Side-chain recognition between a nanobody and the sporulation protein YqfC

The target was YqfC, a sporulation protein from Sporosarcina, and the chain used may represent a single domain of it. The binding site lay along two of its strands and the loops adjoining them. All structures and binding outcomes described here were computed, and none was measured experimentally.

Target sequence: MKKLFALHPSITIDEFNSVRITGNYQLTTLTEQSVSLQTDDYALTIRGEDVTVLELTEQHVYISIIELTEVSIRHKPAEEKLYES

Starting nanobody sequence: QLQLVESGGGLVQAGGSLRLSCTASGFDLVMGWFRQGPGKEREFVASIISADGITNYADSVKGRFTISRDNAKNTLYLQMNSLKSEDTAVYYCAAGRRLYSLKPEGTSDYDYWGKGTRVTVSS

Predicted complex (target, then binder):
Amino acid sequence: MKKLFALHPSITIDEFNSVRITGNYQLTTLTEQSVSLQTDDYALTIRGEDVTVLELTEQHVYISIIELTEVSIRHKPAEEKLYES
Amino acid sequence: QLQLVESGGGLVQAGGSLRLSCTASGFDLVMGWFRQGPGKEREFVASIISADGITNYADSVKGRFTISRDNAKNTLYLQMNSLKSEDTAVYYCAAGRRLYSLKPEGTSDYDYWGKGTRVTVSS
């Protein structure tokens, strides 16, 4: 476990051209048009153009998107949480 | 002023093992190994995403090579087992400060390159 202090888990969409996630996460897919990731409680898919990860640490990811077209946030079933935690 | 410095190359018998290392900055989002054999194009070997540890391997090395990173030492490793004469090449460490793909197999996915370390596999 590498949590230093209680980083507040968050998902922030800023100006429709960037997404910042704090807390535990795992990237699952990344292409020029999409990124998918999971947090402790949520699965996210973000679509657009020129999707690029600009900052990536153990508890922080910052994603740049041109022409954001979709943000999908799905609360994970309890069964998936057990498998992933 | 990022510099990537490879080490660990040398001469080894077929079937043997060798471990390459590469010292990096610690700000890289992705690192990888490429190689260039005699008379061949530079080709992808393996990649690792620094934070998540997600790895990707060329088919020709799957099951024989293992990429890893020690984040505390900012050191990338390539453990090469069951070496074949076809693995003879100059091996290059590469690093990227942006991440465009979870399978970054292209040279354009990387910003910085080492000078390479030679691996020779004798039969």
């Amino acid at each position: 476990m590498k949590k230093l202090f209680a980083l507040h888990p968050s998902i922030t969409i800023d100006e429709f051209n960037s997404v910042r996630i704090t807390g535990n996460y795992q990237l699952t897919t990344l292409t020029e048009q999409s990124v998918s990731l999971q947090t402790d409680d949520y699965a996210l898919t973000i679509r657009g153009e020129d999707v690029t990860v600009l900052e990536l640490t153990e508890q922080h990811v910052y994603i740049s998107i041109i022409e954001l077209t979709e943000v999908s946030i799905r609360h994970k079933p309890a069964e998936e949480k057990l498998y992933e935690s | 002023q990022l510099q990537l410095v490879e080490s660990g190359g040398g001469l080894v018998q077929a079937g043997g093992s060798l471990r390459l290392s590469c010292t990096a900055s610690g700000f890289d989002l992705v690192m990888g190994w490429f190689r260039q054999g005699p008379g061949k194009e530079r080709e992808f070997v393996a990649s690792i995403i620094s934070a998540d540890g997600i790895t990707n391997y060329a088919d020709s090395v799957k099951g024989r090579f293992t990429i890893s990173r020690d984040n505390a030492k900012n050191t990338l490793y390539l453990q090469m087992n069951s070496l074949k004469s076809e693995d003879t090449a100059v091996y290059y460490c590469a690093a990227g400060r942006r991440l465009y793909s979870l399978k970054p197999e292209g040279t354009s996915d990387y910003d910085y390159w080492g000078k390479g370390t030679r691996v020779t596999v004798s039969s």

Residues were numbered sequentially along each chain, without an antibody numbering scheme. In the starting complex, binder Leu29 lay against the target strand from Val53 to Leu56, and binder Ala51 rested on target Leu56 and Thr57. The nanobody's third binding loop supplied the rest. Its Arg98 leaned on target Thr52 and Leu54, while Leu99 met target Leu30 and Val53 and formed a main-chain hydrogen bond with the latter. Binder Tyr100 sat on target Thr52, and binder Leu102 covered target Leu27 to Leu30. Each step was made on the best design so far, called the working design, and judged against it.

The first step, Tyr100Arg, gave a far better predicted binder. Tyrosine had simply rested on target Thr52. Arginine kept that contact, added a hydrogen bond to the threonine and formed a salt bridge with target Asp50. A flexible, positively charged side chain apparently suited this acidic, polar patch better than an aromatic ring did. The variant became the working design.

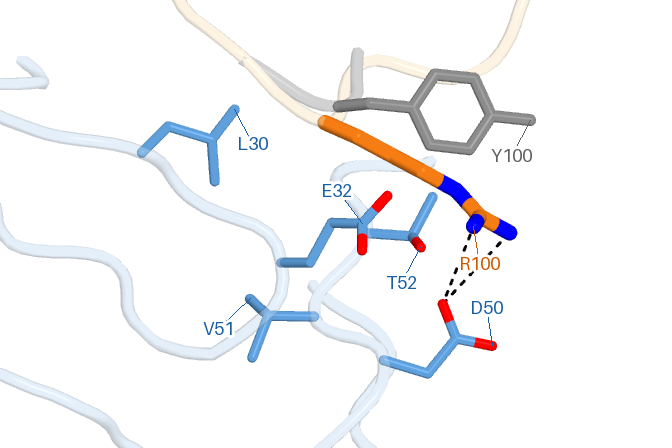
Tyr100Arg beside target Asp50 and Thr52, with the old side chain in gray, the new one in orange and target residues in blue. Throughout, dashed lines are the polar contacts of just the one model drawn; only those that persist from model to model count as bonds in the text.

Arg97Val + Arg100Lys produced a better predicted binder, and both replacements were carried forward. Lysine preserved the salt bridge to target Asp50 and the hydrogen bond to Thr52, and it also lay against target Glu32, another acidic residue. At binder position 97, valine only grazed target Val53 and Leu54, as arginine had. The added Glu32 contact offered a plausible explanation, but the gain could not be assigned to either replacement alone.

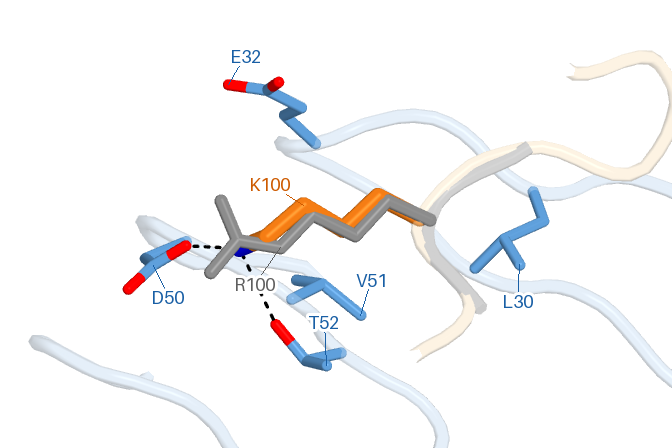
Arg100Lys among target Glu32, Asp50 and Thr52.

With Leu29Tyr, the nanobody became a far poorer predicted binder. Leucine had lain along target Val53, Leu54, Glu55 and Leu56, whereas the tyrosine variant could not be placed reliably on the target. A large ring may have fitted this stretch badly. Leucine stayed.

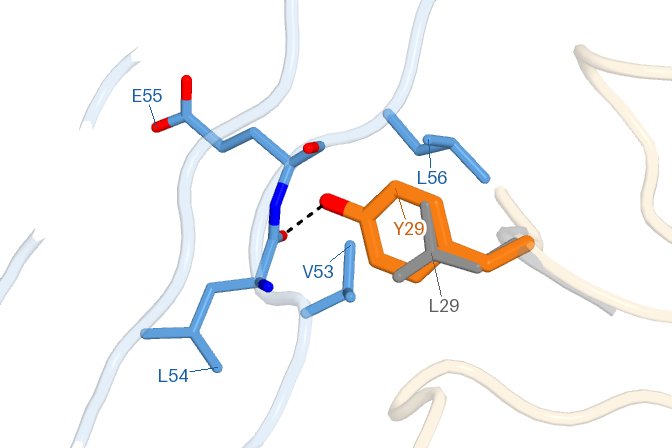
Leu29Tyr along the target strand from Val53 to Leu56.

Leu99Val made a poorer predicted binder and was set aside. Valine retained the main-chain hydrogen bond with target Val53 and still reached target Leu30, but it lost the packing that leucine had made against Val53. Shorter by a carbon and branched nearer the backbone, it probably covered this hydrophobic spot less completely.

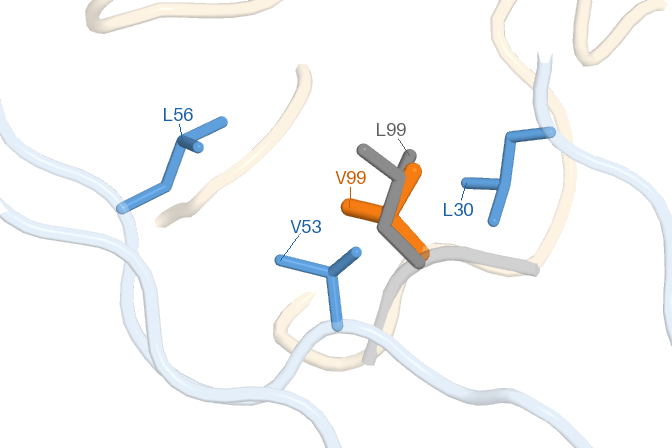
Leu99Val with target Leu30, Val53 and Leu56.

After Arg98Lys, predicted binding was essentially unchanged. Lysine lay against target Thr52 and Leu54 just as arginine had, which suggested that the long aliphatic stem common to both mattered more than the form of the charged tip. The working design kept arginine.

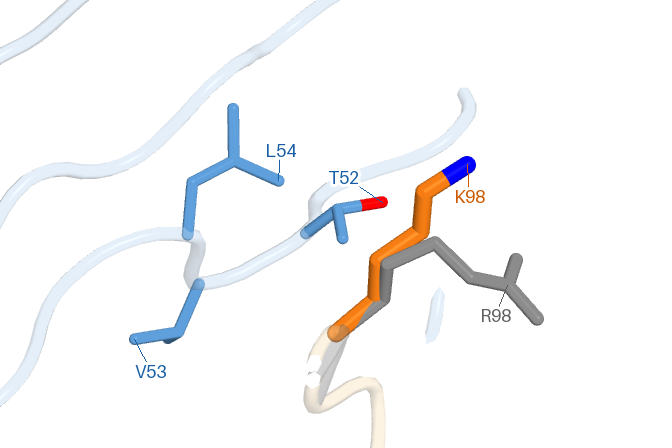
Arg98Lys next to target Thr52, Val53 and Leu54.

Lys100Tyr, which restored the starting residue, yielded a far poorer predicted binder and was dropped. Lysine had engaged target Glu32, Asp50 and Thr52, but with tyrosine no dependable arrangement of the complex emerged. Since a neutral ring could not form the salt bridge to Asp50, loss of the charge was a likely cause.

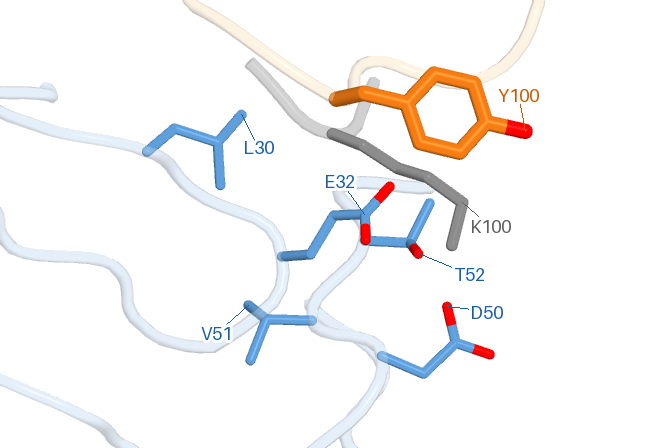
Lys100Tyr near target Glu32, Asp50 and Thr52.

The Lys100Leu variant was likewise a far poorer predicted binder, and its position on the target was uncertain. Leucine offered a hydrocarbon surface but no side-chain group to replace lysine's salt bridge with target Asp50 or its hydrogen bond to Thr52. Aliphatic character alone therefore seemed insufficient, and lysine remained.

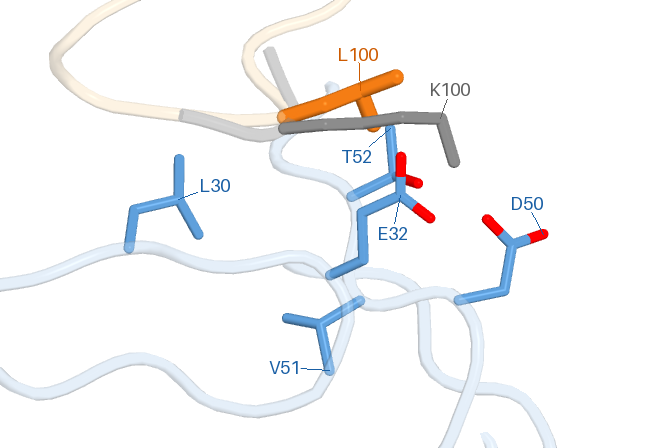
Lys100Leu, with the variant superimposed on the earlier design's pose, near target Glu32, Asp50 and Thr52.

Leu99Tyr resulted in a far poorer predicted binder and was not adopted. Leucine had fitted against target Leu30 and Val53 while its backbone bonded to the target strand. The variant gave no trustworthy model of the complex, so poor accommodation of the larger side chain could only be inferred.

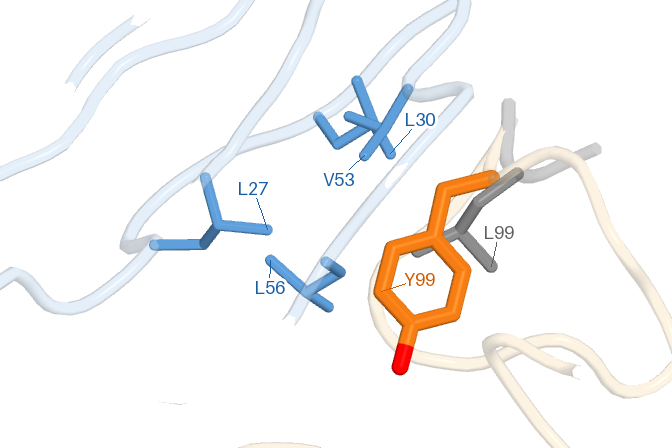
Leu99Tyr with target Leu27, Leu30, Val53 and Leu56.

Ile54Phe left the nanobody a comparable predicted binder. The binder's isoleucine had only brushed target Leu27, and phenylalanine made no persistent contact at all. An exchange of one large hydrophobic residue for another appeared to be tolerated at this margin of the interface. Isoleucine was retained.

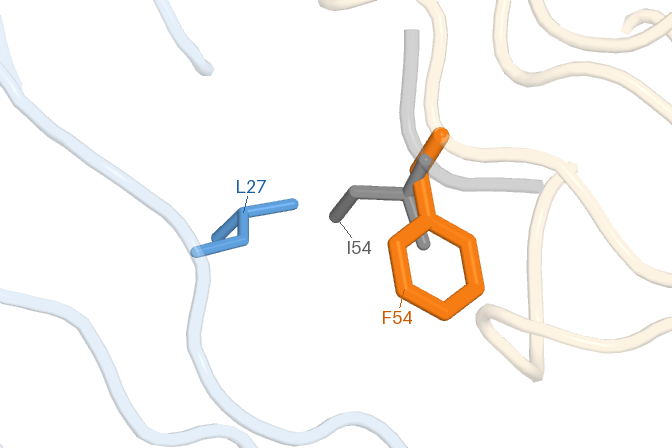
Binder Ile54Phe shown with target Leu27.

Leu99Phe led to a far poorer predicted binder. In place of leucine's defined contacts with target Leu30 and Val53, there was again no reliable placement. Because phenylalanine lacks tyrosine's hydroxyl, the bulk or flat shape of the ring seemed a likelier difficulty than polarity. The working design kept leucine.

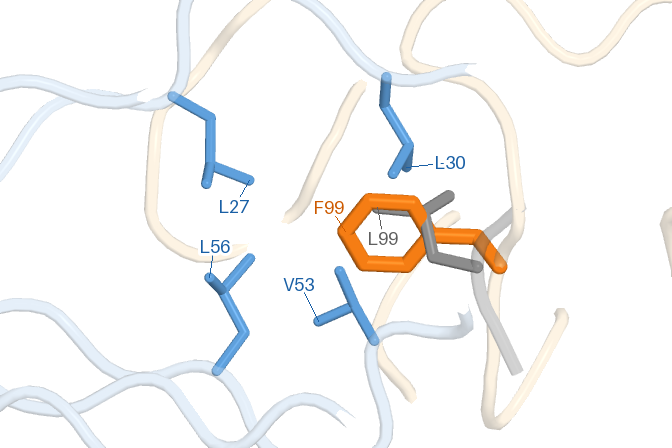
Leu99Phe with target Leu27, Leu30, Val53 and Leu56.

Together, Leu29Phe + Ser101Asp made a far poorer predicted binder, and neither was kept. Phenylalanine still met target Leu54, Glu55 and Leu56 but lost leucine's contact with Val53. Aspartate, like serine, scarcely reached target Leu30, while the neighbouring binder Lys100 came away from target Glu32. The ring may have fitted poorly, as suspected for tyrosine at position 29, or the new negative charge may have disturbed the lysine and its acidic partners. The step could not separate these possibilities.

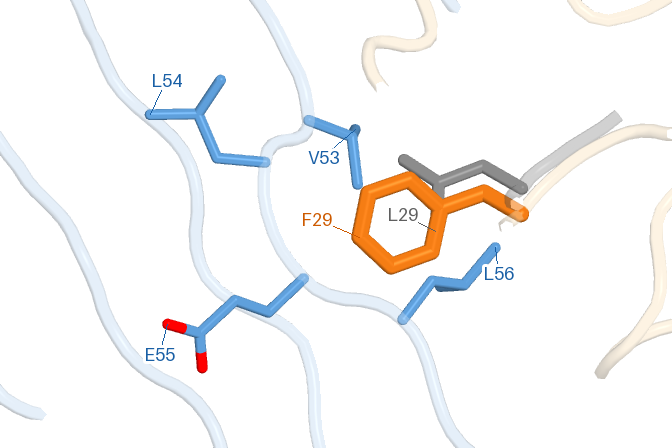
Leu29Phe beside target Val53, Leu54, Glu55 and Leu56.

Asp52Gln gave a far better predicted binder. The binder's aspartate had made no lasting contact with the target. Glutamine settled against target Tyr25, Gln26 and Leu27 and hydrogen-bonded to the backbone of Tyr25 and Leu27. It also bonded to Gln26 through both its side chain and its own backbone, and binder Ala51 gained contact with target Glu58.

Glutamine is longer than aspartate, and its neutral amide can donate hydrogen bonds as well as accept them. That reach and versatility probably let it pair with target backbone groups that the short carboxylate could not use. The replacement entered the working design.

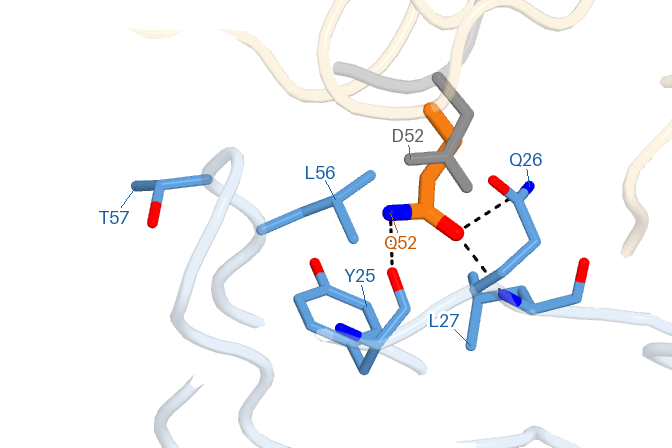
Binder Asp52Gln beside target Tyr25, Gln26 and Leu27.

With Leu99Ala, the design was a poorer predicted binder, and leucine stayed. The main-chain hydrogen bond to target Val53 survived, but the methyl group no longer reached target Leu30. Elsewhere, binder Ile49 gained contact with target Leu56, while binder Ala51 lost target Glu58. As with valine, a smaller side chain appeared to leave the hydrophobic spot underfilled.

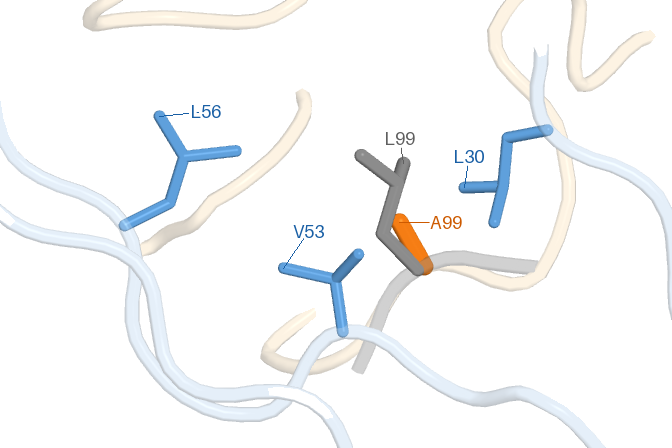
Leu99Ala with target Leu30, Val53 and Leu56.

Leu99Tyr, now tested alongside binder Gln52, produced a far poorer predicted binder and was discarded. Tyrosine kept leucine's contact with target Leu30 and the backbone bond to Val53, and it added packing against target Val53 and Leu56. Binder Gln52, however, ceased to rest on target Leu27. The added contacts did not explain so large a decline, though making room for the ring may have shifted neighbouring parts of the interface.

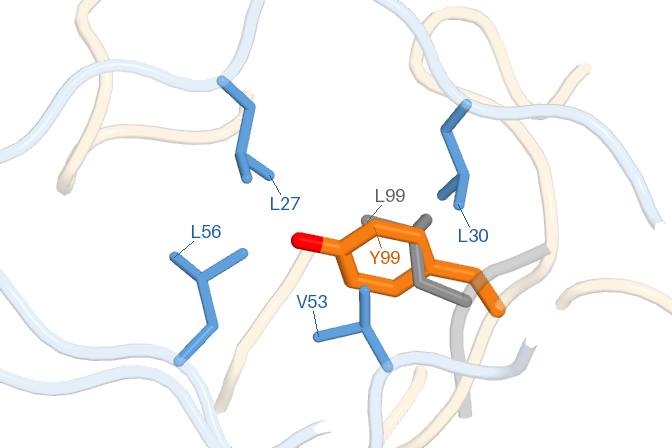
Leu99Tyr among target Leu27, Leu30, Val53 and Leu56.

Arg98Lys + Ser101Ile gave a roughly equivalent predicted binder, and the working design stood. Arginine had by now been resting on target Leu54, whereas lysine rested on target Thr52. Isoleucine, like serine, only skimmed target Leu30. Contact with target Leu56 was lost by binder Ala51 and gained by binder Ile49. These small exchanges may have offset one another.

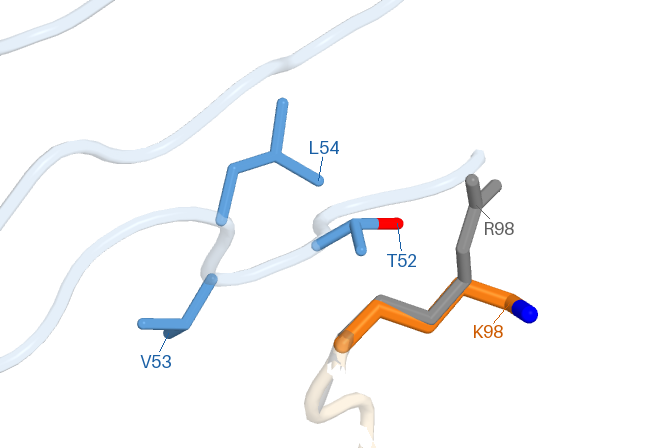
Arg98Lys alongside target Thr52, Val53 and Leu54.

Ile54Thr made a poorer predicted binder and was not kept. Isoleucine had lightly touched target Gln26 and Leu27, and threonine held no consistent contact. The clearer losses were nearby: binder Gln52 gave up its packing and hydrogen bond with target Tyr25, and binder Ala51 parted from target Glu58. Since phenylalanine had been tolerated earlier, a large hydrophobic residue here may have helped to hold this binder loop in position.

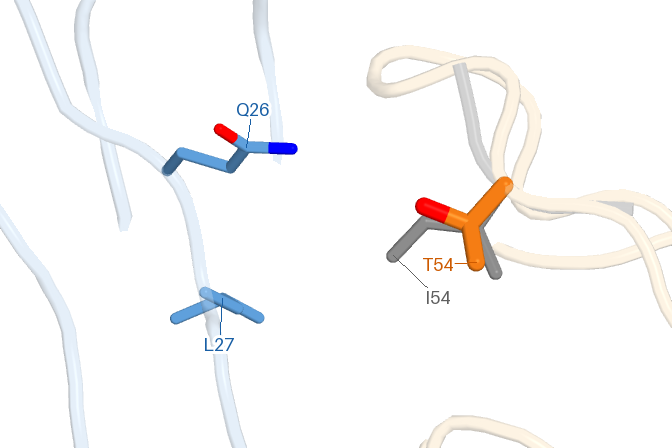
Binder Ile54Thr near target Gln26 and Leu27.

The pair Ala51Thr + Gln52Asn yielded a far poorer predicted binder and was set aside. Alanine had fitted against target Leu56, Thr57 and Glu58, but threonine merely grazed the first two. Asparagine sustained none of glutamine's contacts with target Tyr25, Gln26 and Leu27. Its amide, on a chain one carbon shorter, may have fallen short, or the bulkier threonine may have held the loop away. Neither replacement was tested alone.

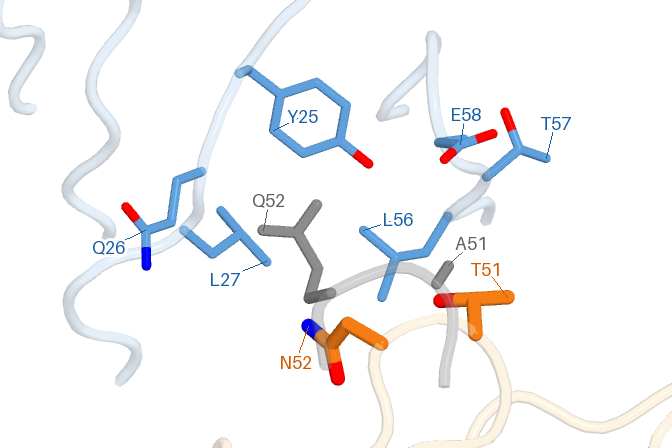
Binder Ala51Thr + Gln52Asn with target Tyr25 to Leu27 and Leu56 to Glu58.

Lys100Tyr, repeated with binder Gln52 in place, gave a far poorer predicted binder, so lysine was retained. Tyrosine lay on target Thr52 but lacked the hydrogen bond to it, the salt bridge to Asp50 and the contact with Glu32. Binder Gln52 lost two of its hydrogen bonds, to target Tyr25 and Gln26, and binder Ala51 lost target Glu58. New packing of binder Gln52 on target Leu56 and of binder Leu99 on target Val53 apparently could not make up for the missing polar interactions.

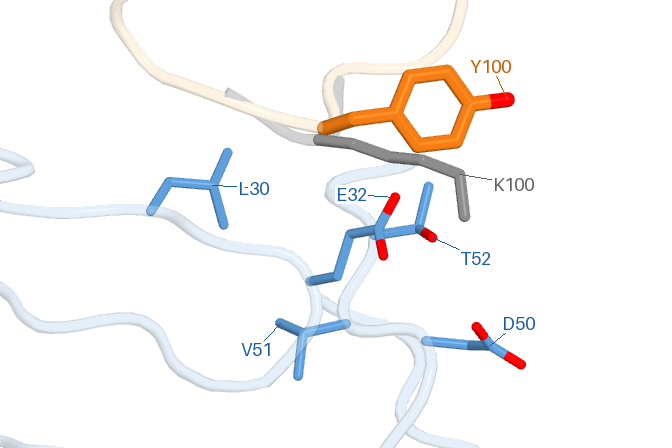
Lys100Tyr beside target Glu32, Asp50 and Thr52.

The best design overall carried Asp52Gln + Arg97Val + Tyr100Lys. It was a far better predicted binder than the starting nanobody, and its interface was modelled with confidence.

Final nanobody sequence: QLQLVESGGGLVQAGGSLRLSCTASGFDLVMGWFRQGPGKEREFVASIISAQGITNYADSVKGRFTISRDNAKNTLYLQMNSLKSEDTAVYYCAAGVRLKSLKPEGTSDYDYWGKGTRVTVSS

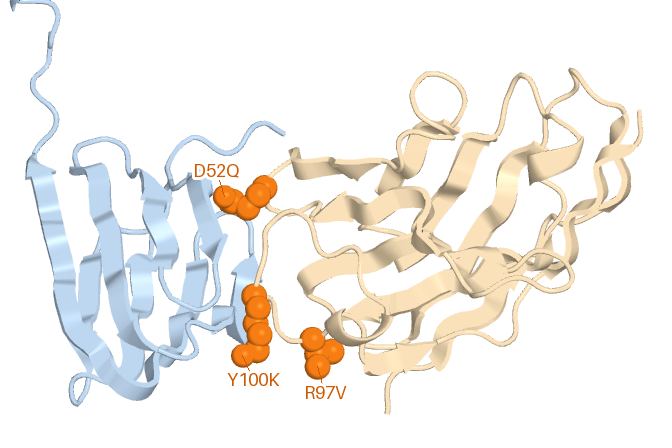
The whole final complex, with the target in pale blue, the binder in pale orange and the side chains that differ from the start as orange spheres.

The predictions favored a binder with two polar anchors and closely fitted aliphatic contacts. One anchor was a long, positively charged side chain at binder position 100, lysine or arginine, facing target Asp50 and Thr52. The other was glutamine at binder position 52, bonding to target Tyr25 through Leu27. Leucine was preferred at binder position 29, along target Val53 to Leu56, and at position 99, where it covered target Leu30 and paired its backbone with Val53. Binder Ala51 and Leu102 contributed further packing, although neither was varied alone. A large hydrophobic residue was favored at binder position 54, and position 98 accepted arginine or lysine.

The predictions disfavored tyrosine or leucine at binder position 100, aromatic or smaller side chains at 99, tyrosine at 29 and threonine at 54. Leu29Phe + Ser101Asp and Ala51Thr + Gln52Asn were disfavored as pairs. At this site, matching charge, reach and shape appeared to count for more than adding bulk.